Mutations in a nanobody against a glycan binding protein Y3-like domain

The target was the glycan binding protein Y3-like domain-containing protein from leotiomyceta.

Target sequence: MKTTTILATLAVVLGASIDGVTATCFRSGDIFQDKGNARWHVERACKGYDNQQGFFQGTFAAGESKYTCVQGSTTQKYDITVRNENTNAAIDLNDDDCVLRLHNEINGCDHGGDSTVSGWRFIVDPNNGIC

Starting nanobody binder, numbered sequentially: QVQLVESGGALVQPGGSLRLSCAASGFTLSPPLMRWYRQAPGKEREWVAGMGLGASSGSYEDSVKGRFTISRDDARNTVYLQMNSLKPEDTAVYYCNVRDIDDYWGQGTQVTVSS

In silico complex, binder last:
Amino acid sequence: MKTTTILATLAVVLGASIDGVTATCFRSGDIFQDKGNARWHVERACKGYDNQQGFFQGTFAAGESKYTCVQGSTTQKYDITVRNENTNAAIDLNDDDCVLRLHNEINGCDHGGDSTVSGWRFIVDPNNGIC
Amino acid sequence: QVQLVESGGALVQPGGSLRLSCAASGFTLSPPLMRWYRQAPGKEREWVAGMGLGASSGSYEDSVKGRFTISRDDARNTVYLQMNSLKPEDTAVYYCNVRDIDDYWGQGTQVTVSS
Repeated sequence: MKTTTILATLAVVLGASIDGVTATCFRSGDIFQDKGNARWHVERACKGYDNQQGFFQGTFAAGESKYTCVQGSTTQKYDITVRNENTNAAIDLNDDDCVLRLHNEINGCDHGGDSTVSGWRFIVDPNNGIC
Repeated sequence: QVQLVESGGALVQPGGSLRLSCAASGFTLSPPLMRWYRQAPGKEREWVAGMGLGASSGSYEDSVKGRFTISRDDARNTVYLQMNSLKPEDTAVYYCNVRDIDDYWGQGTQVTVSS
């Protein structure tokens, strides 16, 4: 499968646009206190945990966003959004792709990021406060 | 130039209802996420609710679940907060927020719940 990682990873880190990819790091706002913890919460949201379905598992209707607020620490929360950018079709998001793409917003962007890759939009935004 | 304009804040009695609106303009594309925050006197600004573009439902902080409903008119880039069963502890300035490359905030609308 040719639809993988390498093009998206570079685009996410540098805020560059590649065909079918738009990657942007937020310029301001909170910096991740603990990127490992943020990645851990992404894994649970994408793949589930303790026999619970992950928030992003299942079908996204045409053009649908799903947004969740996750408490990262006593002072920092993560606002995580995923959107199916195809306005003509409902599509399932593959769990491993969900993890990879949301991790890229954490690993590549100290303030969080907002990237569009292969018809999907991935946003992770650390914010001060409580859900 | 990006602009967020909140409206609908008022003085109401406990148990009353209000509907807040926030119109977003100046964005090139519809915002992927619009949020409501509030700030009570002497307290830090806190998240209340958020709703994504094309979503069927929003997310809410625990104390407002079942009483507040966020909705969104994507064609007008406008988000609403229907506030039912209002309590004195809901008294605050309510702010609309959009996250693009930077955070954008409106000026706020005052909600006061008092007898």

All structures and binding effects described here were predicted rather than measured.

The first mutant combined p.Pro32Gln in the binder's CDR1 with p.Gly52Leu in CDR2. Pro32 had rested against target Arg121 and Ile123, while Gly52 had grazed target Ser65. Together, these mutations were predicted to strongly disfavor binding and were discarded. No reliable pose emerged. Lost nonpolar packing at 32 or crowding at 52 could have been responsible.

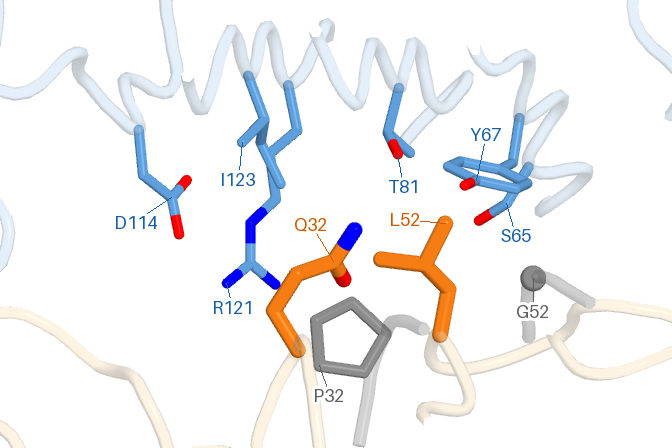
Mutations p.Pro32Gln and p.Gly52Leu, with old side chains in gray, new ones in orange and target residues, including Ser65, Arg121 and Ile123, in blue. These views use one predicted model apiece and draw its polar contacts as dashes; only those that persist from model to model count as bonds in the text.

Next, p.Gly52Tyr was paired with p.Asp103Ser in CDR3. Gly52 had lain beside target Ser65, and Asp103 near the like charge of target Asp125. The computed effect was highly unfavorable for binding. The binder could not be placed with confidence. Both mutants with a bulky residue at 52 had fared badly, suggesting limited room, although neither isolated that change.

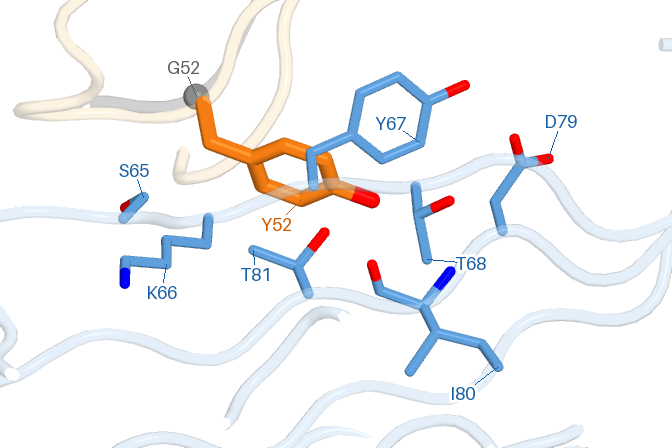
Mutation p.Gly52Tyr, overlaid on the earlier pose, with target Ser65, Tyr67 and Thr81.

Another mutant carried p.Ala55Pro in CDR2 and p.Ile101Asn in CDR3. Ala55 had brushed target Glu64 and Ser65. Ile101 had packed against target Thr24 and Arg27, sharing a backbone hydrogen bond with the latter. The prediction classified the pair as strongly affinity-reducing. Its pose was uncertain, but proline may have strained CDR2, or asparagine may have suited the packing site poorly.

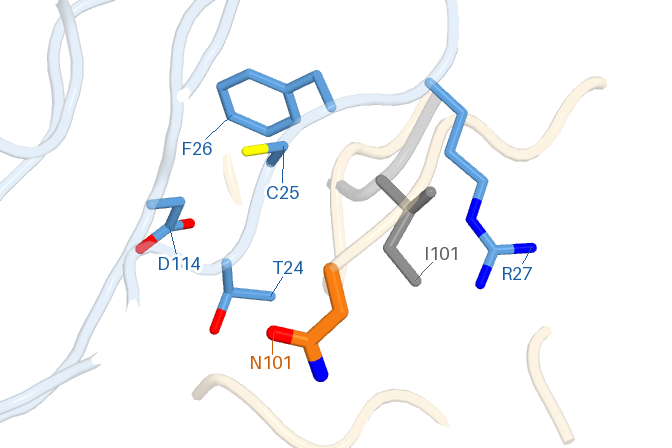
Mutation p.Ile101Asn with target Thr24, Phe26 and Arg27.

Mutations p.Gly50Glu and p.Ala55Lys put charges into CDR2, where Gly50 had lightly touched target Tyr67 and Ala55 had skimmed target Glu64 and Ser65. According to the prediction, this mutant bound far worse than the starting design, still the best so far. The pose shifted, with Lys55 against target Tyr67 and Glu50 forming a salt bridge to target Lys77 close to the negative Asp79. Binder Leu33 lost target Tyr67, and binder Leu29 and Ser30 replaced Pro32 at target Arg121. Repulsion and rearrangement may have outweighed the new salt bridge.

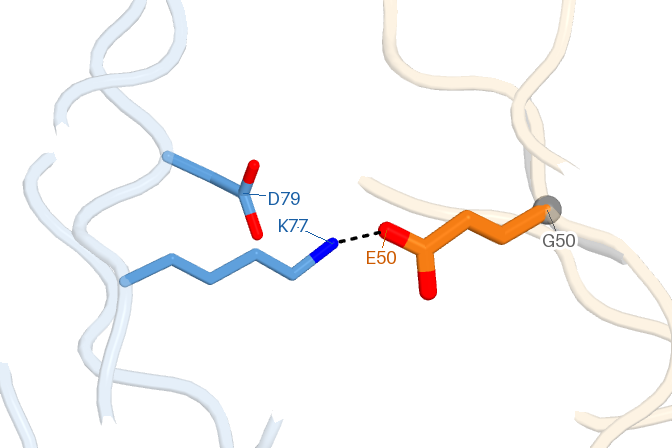
Mutation p.Gly50Glu with target Lys77 and Asp79, the old binder overlaid on the new pose.

The single mutation p.Ile101Leu reshaped the CDR3 side chain lying against target Thr24 and Arg27. Predicted affinity moved upward, and this became the best design so far. Leucine kept the same packing partners and backbone hydrogen bond, so the contacts did not explain the gain. Moving the side-chain branch away from the backbone may have eased the loop's fit.

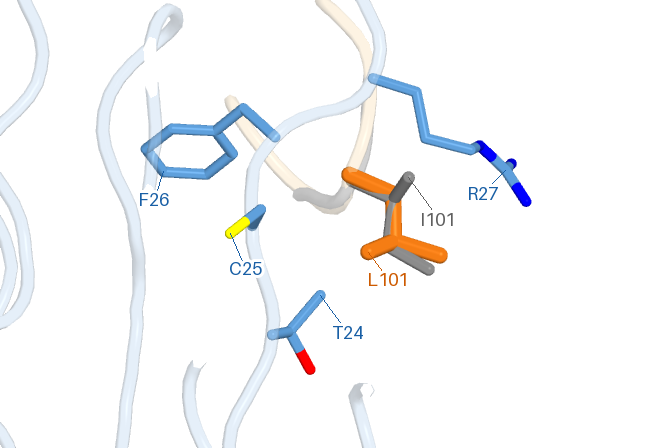
Mutation p.Ile101Leu with target Thr24 and Arg27.

Mutation p.Leu101Gly then removed the side chain touching target Thr24 and Arg27. It had a roughly neutral influence on predicted binding, and Leu101 stayed. The packing disappeared, but the backbone hydrogen bond to target Arg27 survived, suggesting that the main chain mattered more here than side-chain bulk.

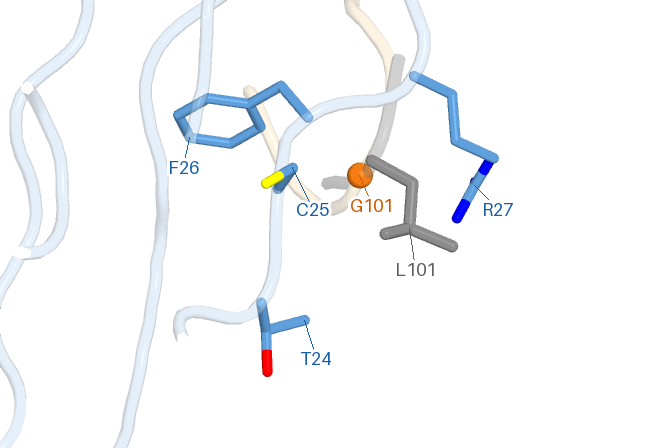
Mutation p.Leu101Gly with target Thr24 and Arg27.

Two aromatic rings entered with p.Pro32Tyr in CDR1 and p.Ser59Tyr in CDR2. Pro32 had contacted target Arg121 and Ile123, while Ser59 had lain against target Tyr67 and hydrogen-bonded to its backbone. The modelled effect was very unfavorable for binding, and neither mutation was kept. No dependable pose was found. Either ring might have been too large for its site.

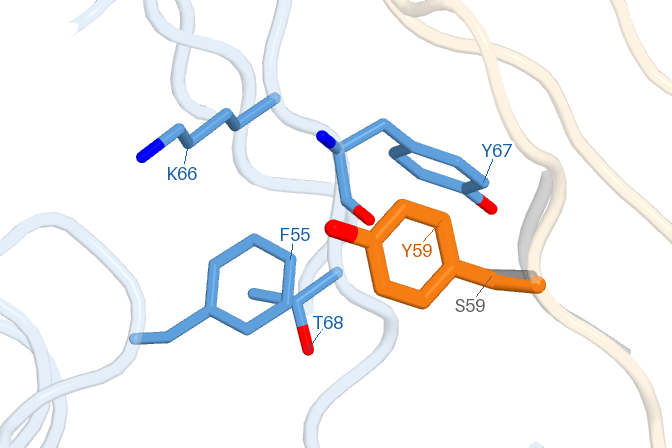
Mutation p.Ser59Tyr, overlaid on the earlier pose, with target Lys66, Tyr67 and Thr68.

Mutation p.Leu53Gln altered a CDR2 residue that had packed against target Arg83 and hydrogen-bonded through its backbone to target Ser65. The mutant was classified as about affinity-neutral in the prediction, so Leu53 remained. Glutamine preserved all these contacts, probably because backbone bonds depend little on the side chain and either residue could lie along the arginine.

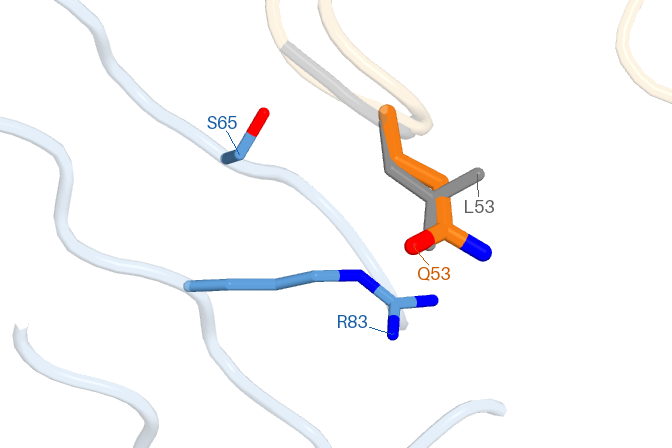
Mutation p.Leu53Gln with target Ser65 and Arg83.

In CDR1, p.Arg35Tyr replaced an arginine that had formed salt bridges with target Asp79 and Asp125, despite sitting near target Lys77. The mutant was predicted to bind far worse than the best design so far. Tyrosine packed against target Tyr67 and Asp79 and hydrogen-bonded to Asp79. These neutral contacts apparently could not replace a positive charge between the acidic residues.

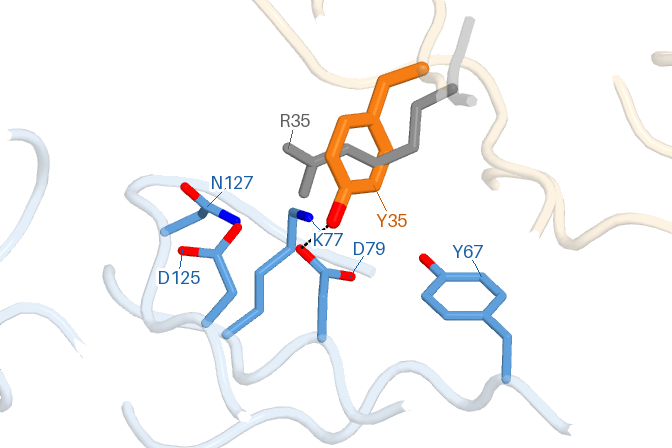
Mutation p.Arg35Tyr with target Tyr67, Asp79 and Asp125.

In CDR3, p.Arg99Tyr replaced another partner of target Asp125. Besides that salt bridge, Arg99 had packed against target Phe26 and hydrogen-bonded to the backbone of target Ser28. Under this mutation, computed affinity fell sharply. The pose was unresolved, plausibly because a rigid, neutral ring could not reproduce arginine's charge and hydrogen bonding.

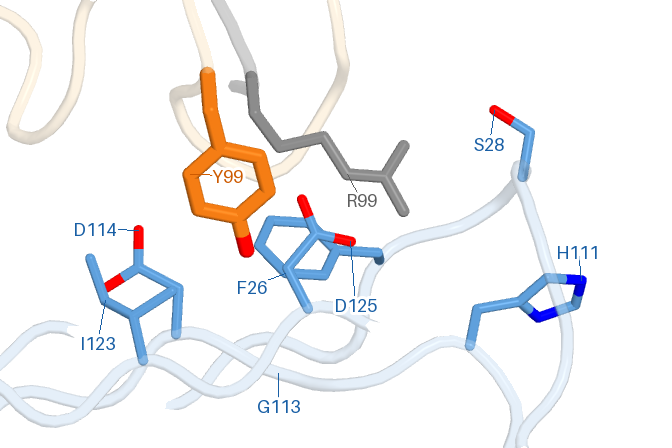
Mutation p.Arg99Tyr, overlaid on the earlier pose, with target Phe26, Ser28 and Asp125.

Mutation p.Ala55Gly removed a methyl group from a CDR2 residue that had only grazed target Ser65. It strongly disfavored binding in the prediction and left no trustworthy pose. So faint a contact did not explain the loss, though glycine may have loosened the loop that hydrogen-bonded to target Ser65.

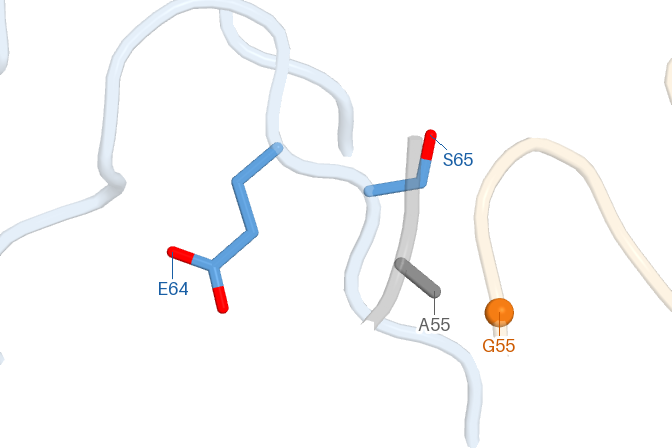
Mutation p.Ala55Gly with target Glu64 and Ser65.

Mutation p.Pro32Val changed the CDR1 residue resting on target Arg121 and Ile123. The predicted effect was favorable for binding, and Val32 joined Leu101 in the best design so far. Valine touched the same partners, so contacts alone gave no reason. A compact nonpolar residue without proline's backbone constraint may have fitted them better.

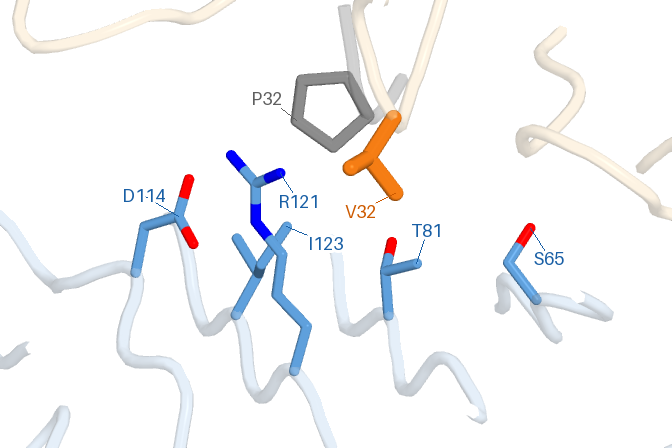
Mutation p.Pro32Val with target Arg121 and Ile123.

The next mutant combined p.Gly54Asn in CDR2 with p.Asp103Leu in CDR3. Gly54 had skimmed target Gly63, Glu64 and Ser65, and Asp103 had sat near target Asp125. The prediction classified the pair as affinity-enhancing, and both were carried forward. Asn54 hydrogen-bonded to the backbone of target Ala62 and Gly63 and packed against Gly63 and Glu64. Leu103 made little contact but removed a like-charge pairing. Elsewhere, binder Leu29 reached target Asp114, and the backbone of binder Ser30 bonded to target Arg121. New hydrogen bonds, reduced repulsion or both could have produced the gain.

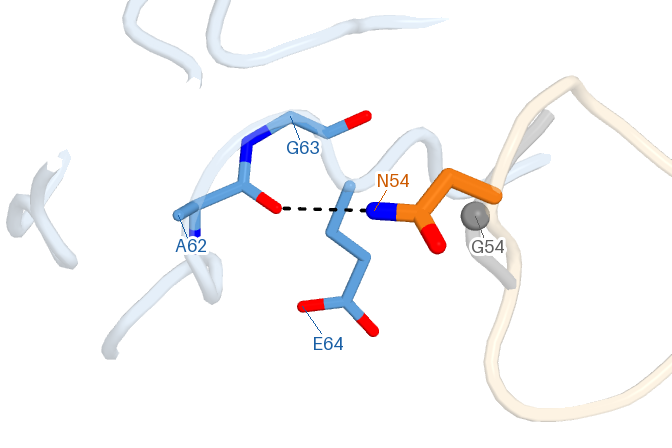
Mutation p.Gly54Asn with target Ala62, Gly63 and Glu64.

Mutation p.Arg99Val put a short nonpolar residue where the CDR3 arginine had engaged target Phe26, Ser28 and Asp125. Modelled affinity moved steeply downward, and Arg99 was retained. No reliable placement was obtained. Valine presumably lacked both the reach and the charge for this site.

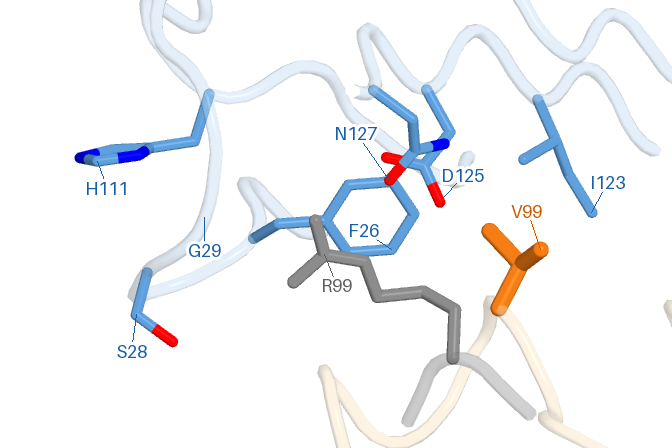
Mutation p.Arg99Val, overlaid on the earlier pose, with target Phe26, Ser28 and Asp125.

Mutation p.Ser30Asp in CDR1 came with the CDR3 reversion p.Leu101Ile. The Ser30 backbone had bonded to target Arg121, while Leu101 had held target Arg27 through packing and a backbone hydrogen bond. The pair was predicted to strongly disfavor binding and was dropped. Asp30 formed a salt bridge with target Arg83, and Ile101 kept target Arg27 while adding Thr24. However, binder Val32 gave up target Arg121 and Ile123, which binder Leu53 now touched, and binder Leu29 lost target Asp114. The new charge may have pulled CDR1 out of place, although isoleucine had already fared worse than leucine at 101.

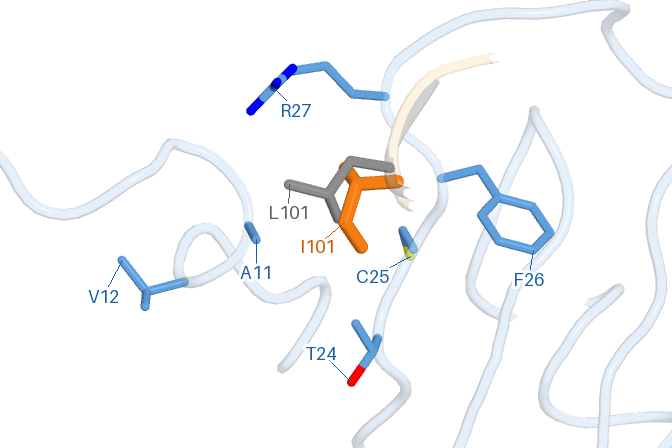
Mutation p.Leu101Ile with target Thr24, Phe26 and Arg27.

Mutation p.Arg99Lys kept the positive charge of the CDR3 residue facing target Phe26, Ser28 and Asp125. Its computed effect was highly unfavorable for binding, with no well-defined pose. Taken with the tyrosine and valine mutants, this suggested that the site needed arginine's flat, hydrogen-bonding guanidinium group, and that charge alone was insufficient.

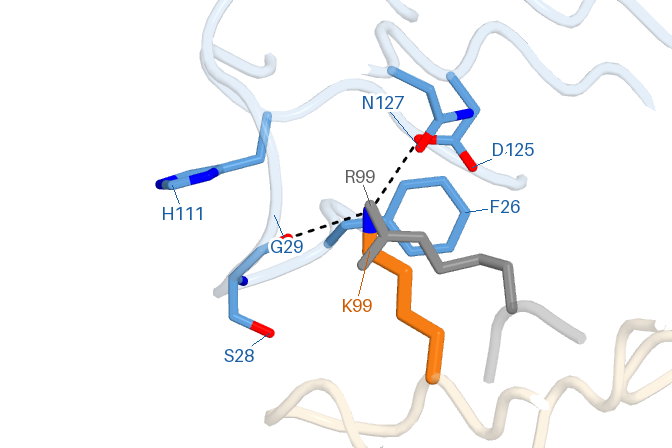
Mutation p.Arg99Lys with target Phe26, Ser28 and Asp125.

Mutation p.Ser59Phe replaced the CDR2 serine that had touched target Tyr67 and bonded to its backbone. According to the prediction, the mutant bound far worse than the best design so far. Phenylalanine still packed against Tyr67 but lost the hydrogen bond. Binder Trp47 also lost its hydrogen bond to target Tyr67 and its contact with target Cys69. The ring probably disturbed a site suited to a small polar residue, consistent with the earlier mutant containing Tyr59.

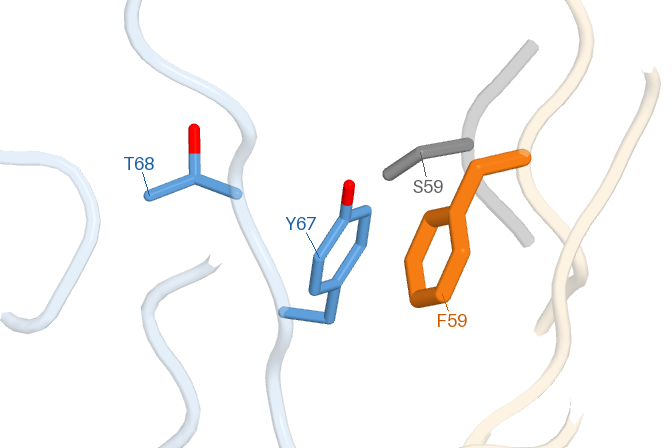
Mutation p.Ser59Phe with target Tyr67 and Thr68.

The best design overall carried p.Pro32Val, p.Gly54Asn, p.Ile101Leu and p.Asp103Leu. It was predicted to bind far better than the starting nanobody, with a confidently modelled interface.

Final sequence: QVQLVESGGALVQPGGSLRLSCAASGFTLSPVLMRWYRQAPGKEREWVAGMGLNASSGSYEDSVKGRFTISRDDARNTVYLQMNSLKPEDTAVYYCNVRDLDLYWGQGTQVTVSS

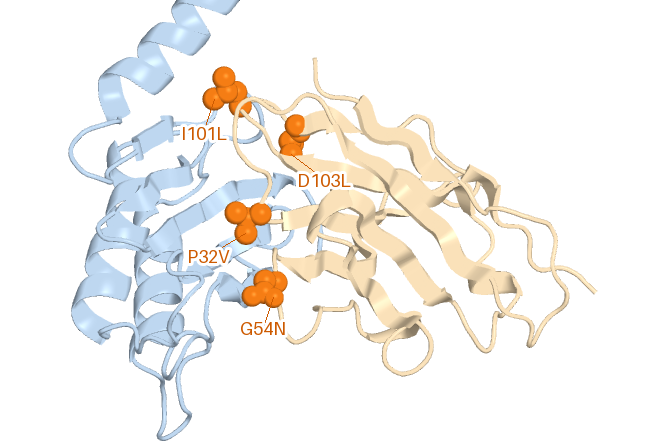
The whole final complex, with the target in pale blue, the binder in pale orange and side chains differing from the start as orange spheres.

Against this target, the predictions favored arginines at binder positions 35 and 99, the first bridging target Asp79 and Asp125 and the second engaging target Phe26, Ser28 and Asp125. They also favored a small hydrogen-bonding serine at 59 beside target Tyr67, and a compact valine at 32 against target Arg121 and Ile123. Binder Tyr37 and Trp47 contacted target Lys77, and binder Asp102 paired with target Arg27, but these residues were never varied.

Backbone hydrogen bonds appeared to carry binder positions 53 and 101, where glutamine and glycine, respectively, did about as well as leucine. Asparagine at 54 and an uncharged leucine at 103 were favored as a pair. The predictions argued against replacing either arginine, even with lysine at 99, and against phenylalanine at 59, glycine in place of Ala55 and isoleucine at 101. Bulk at 52 and acidic residues at 30 or 50 also looked unfavorable, though they appeared only alongside other mutations.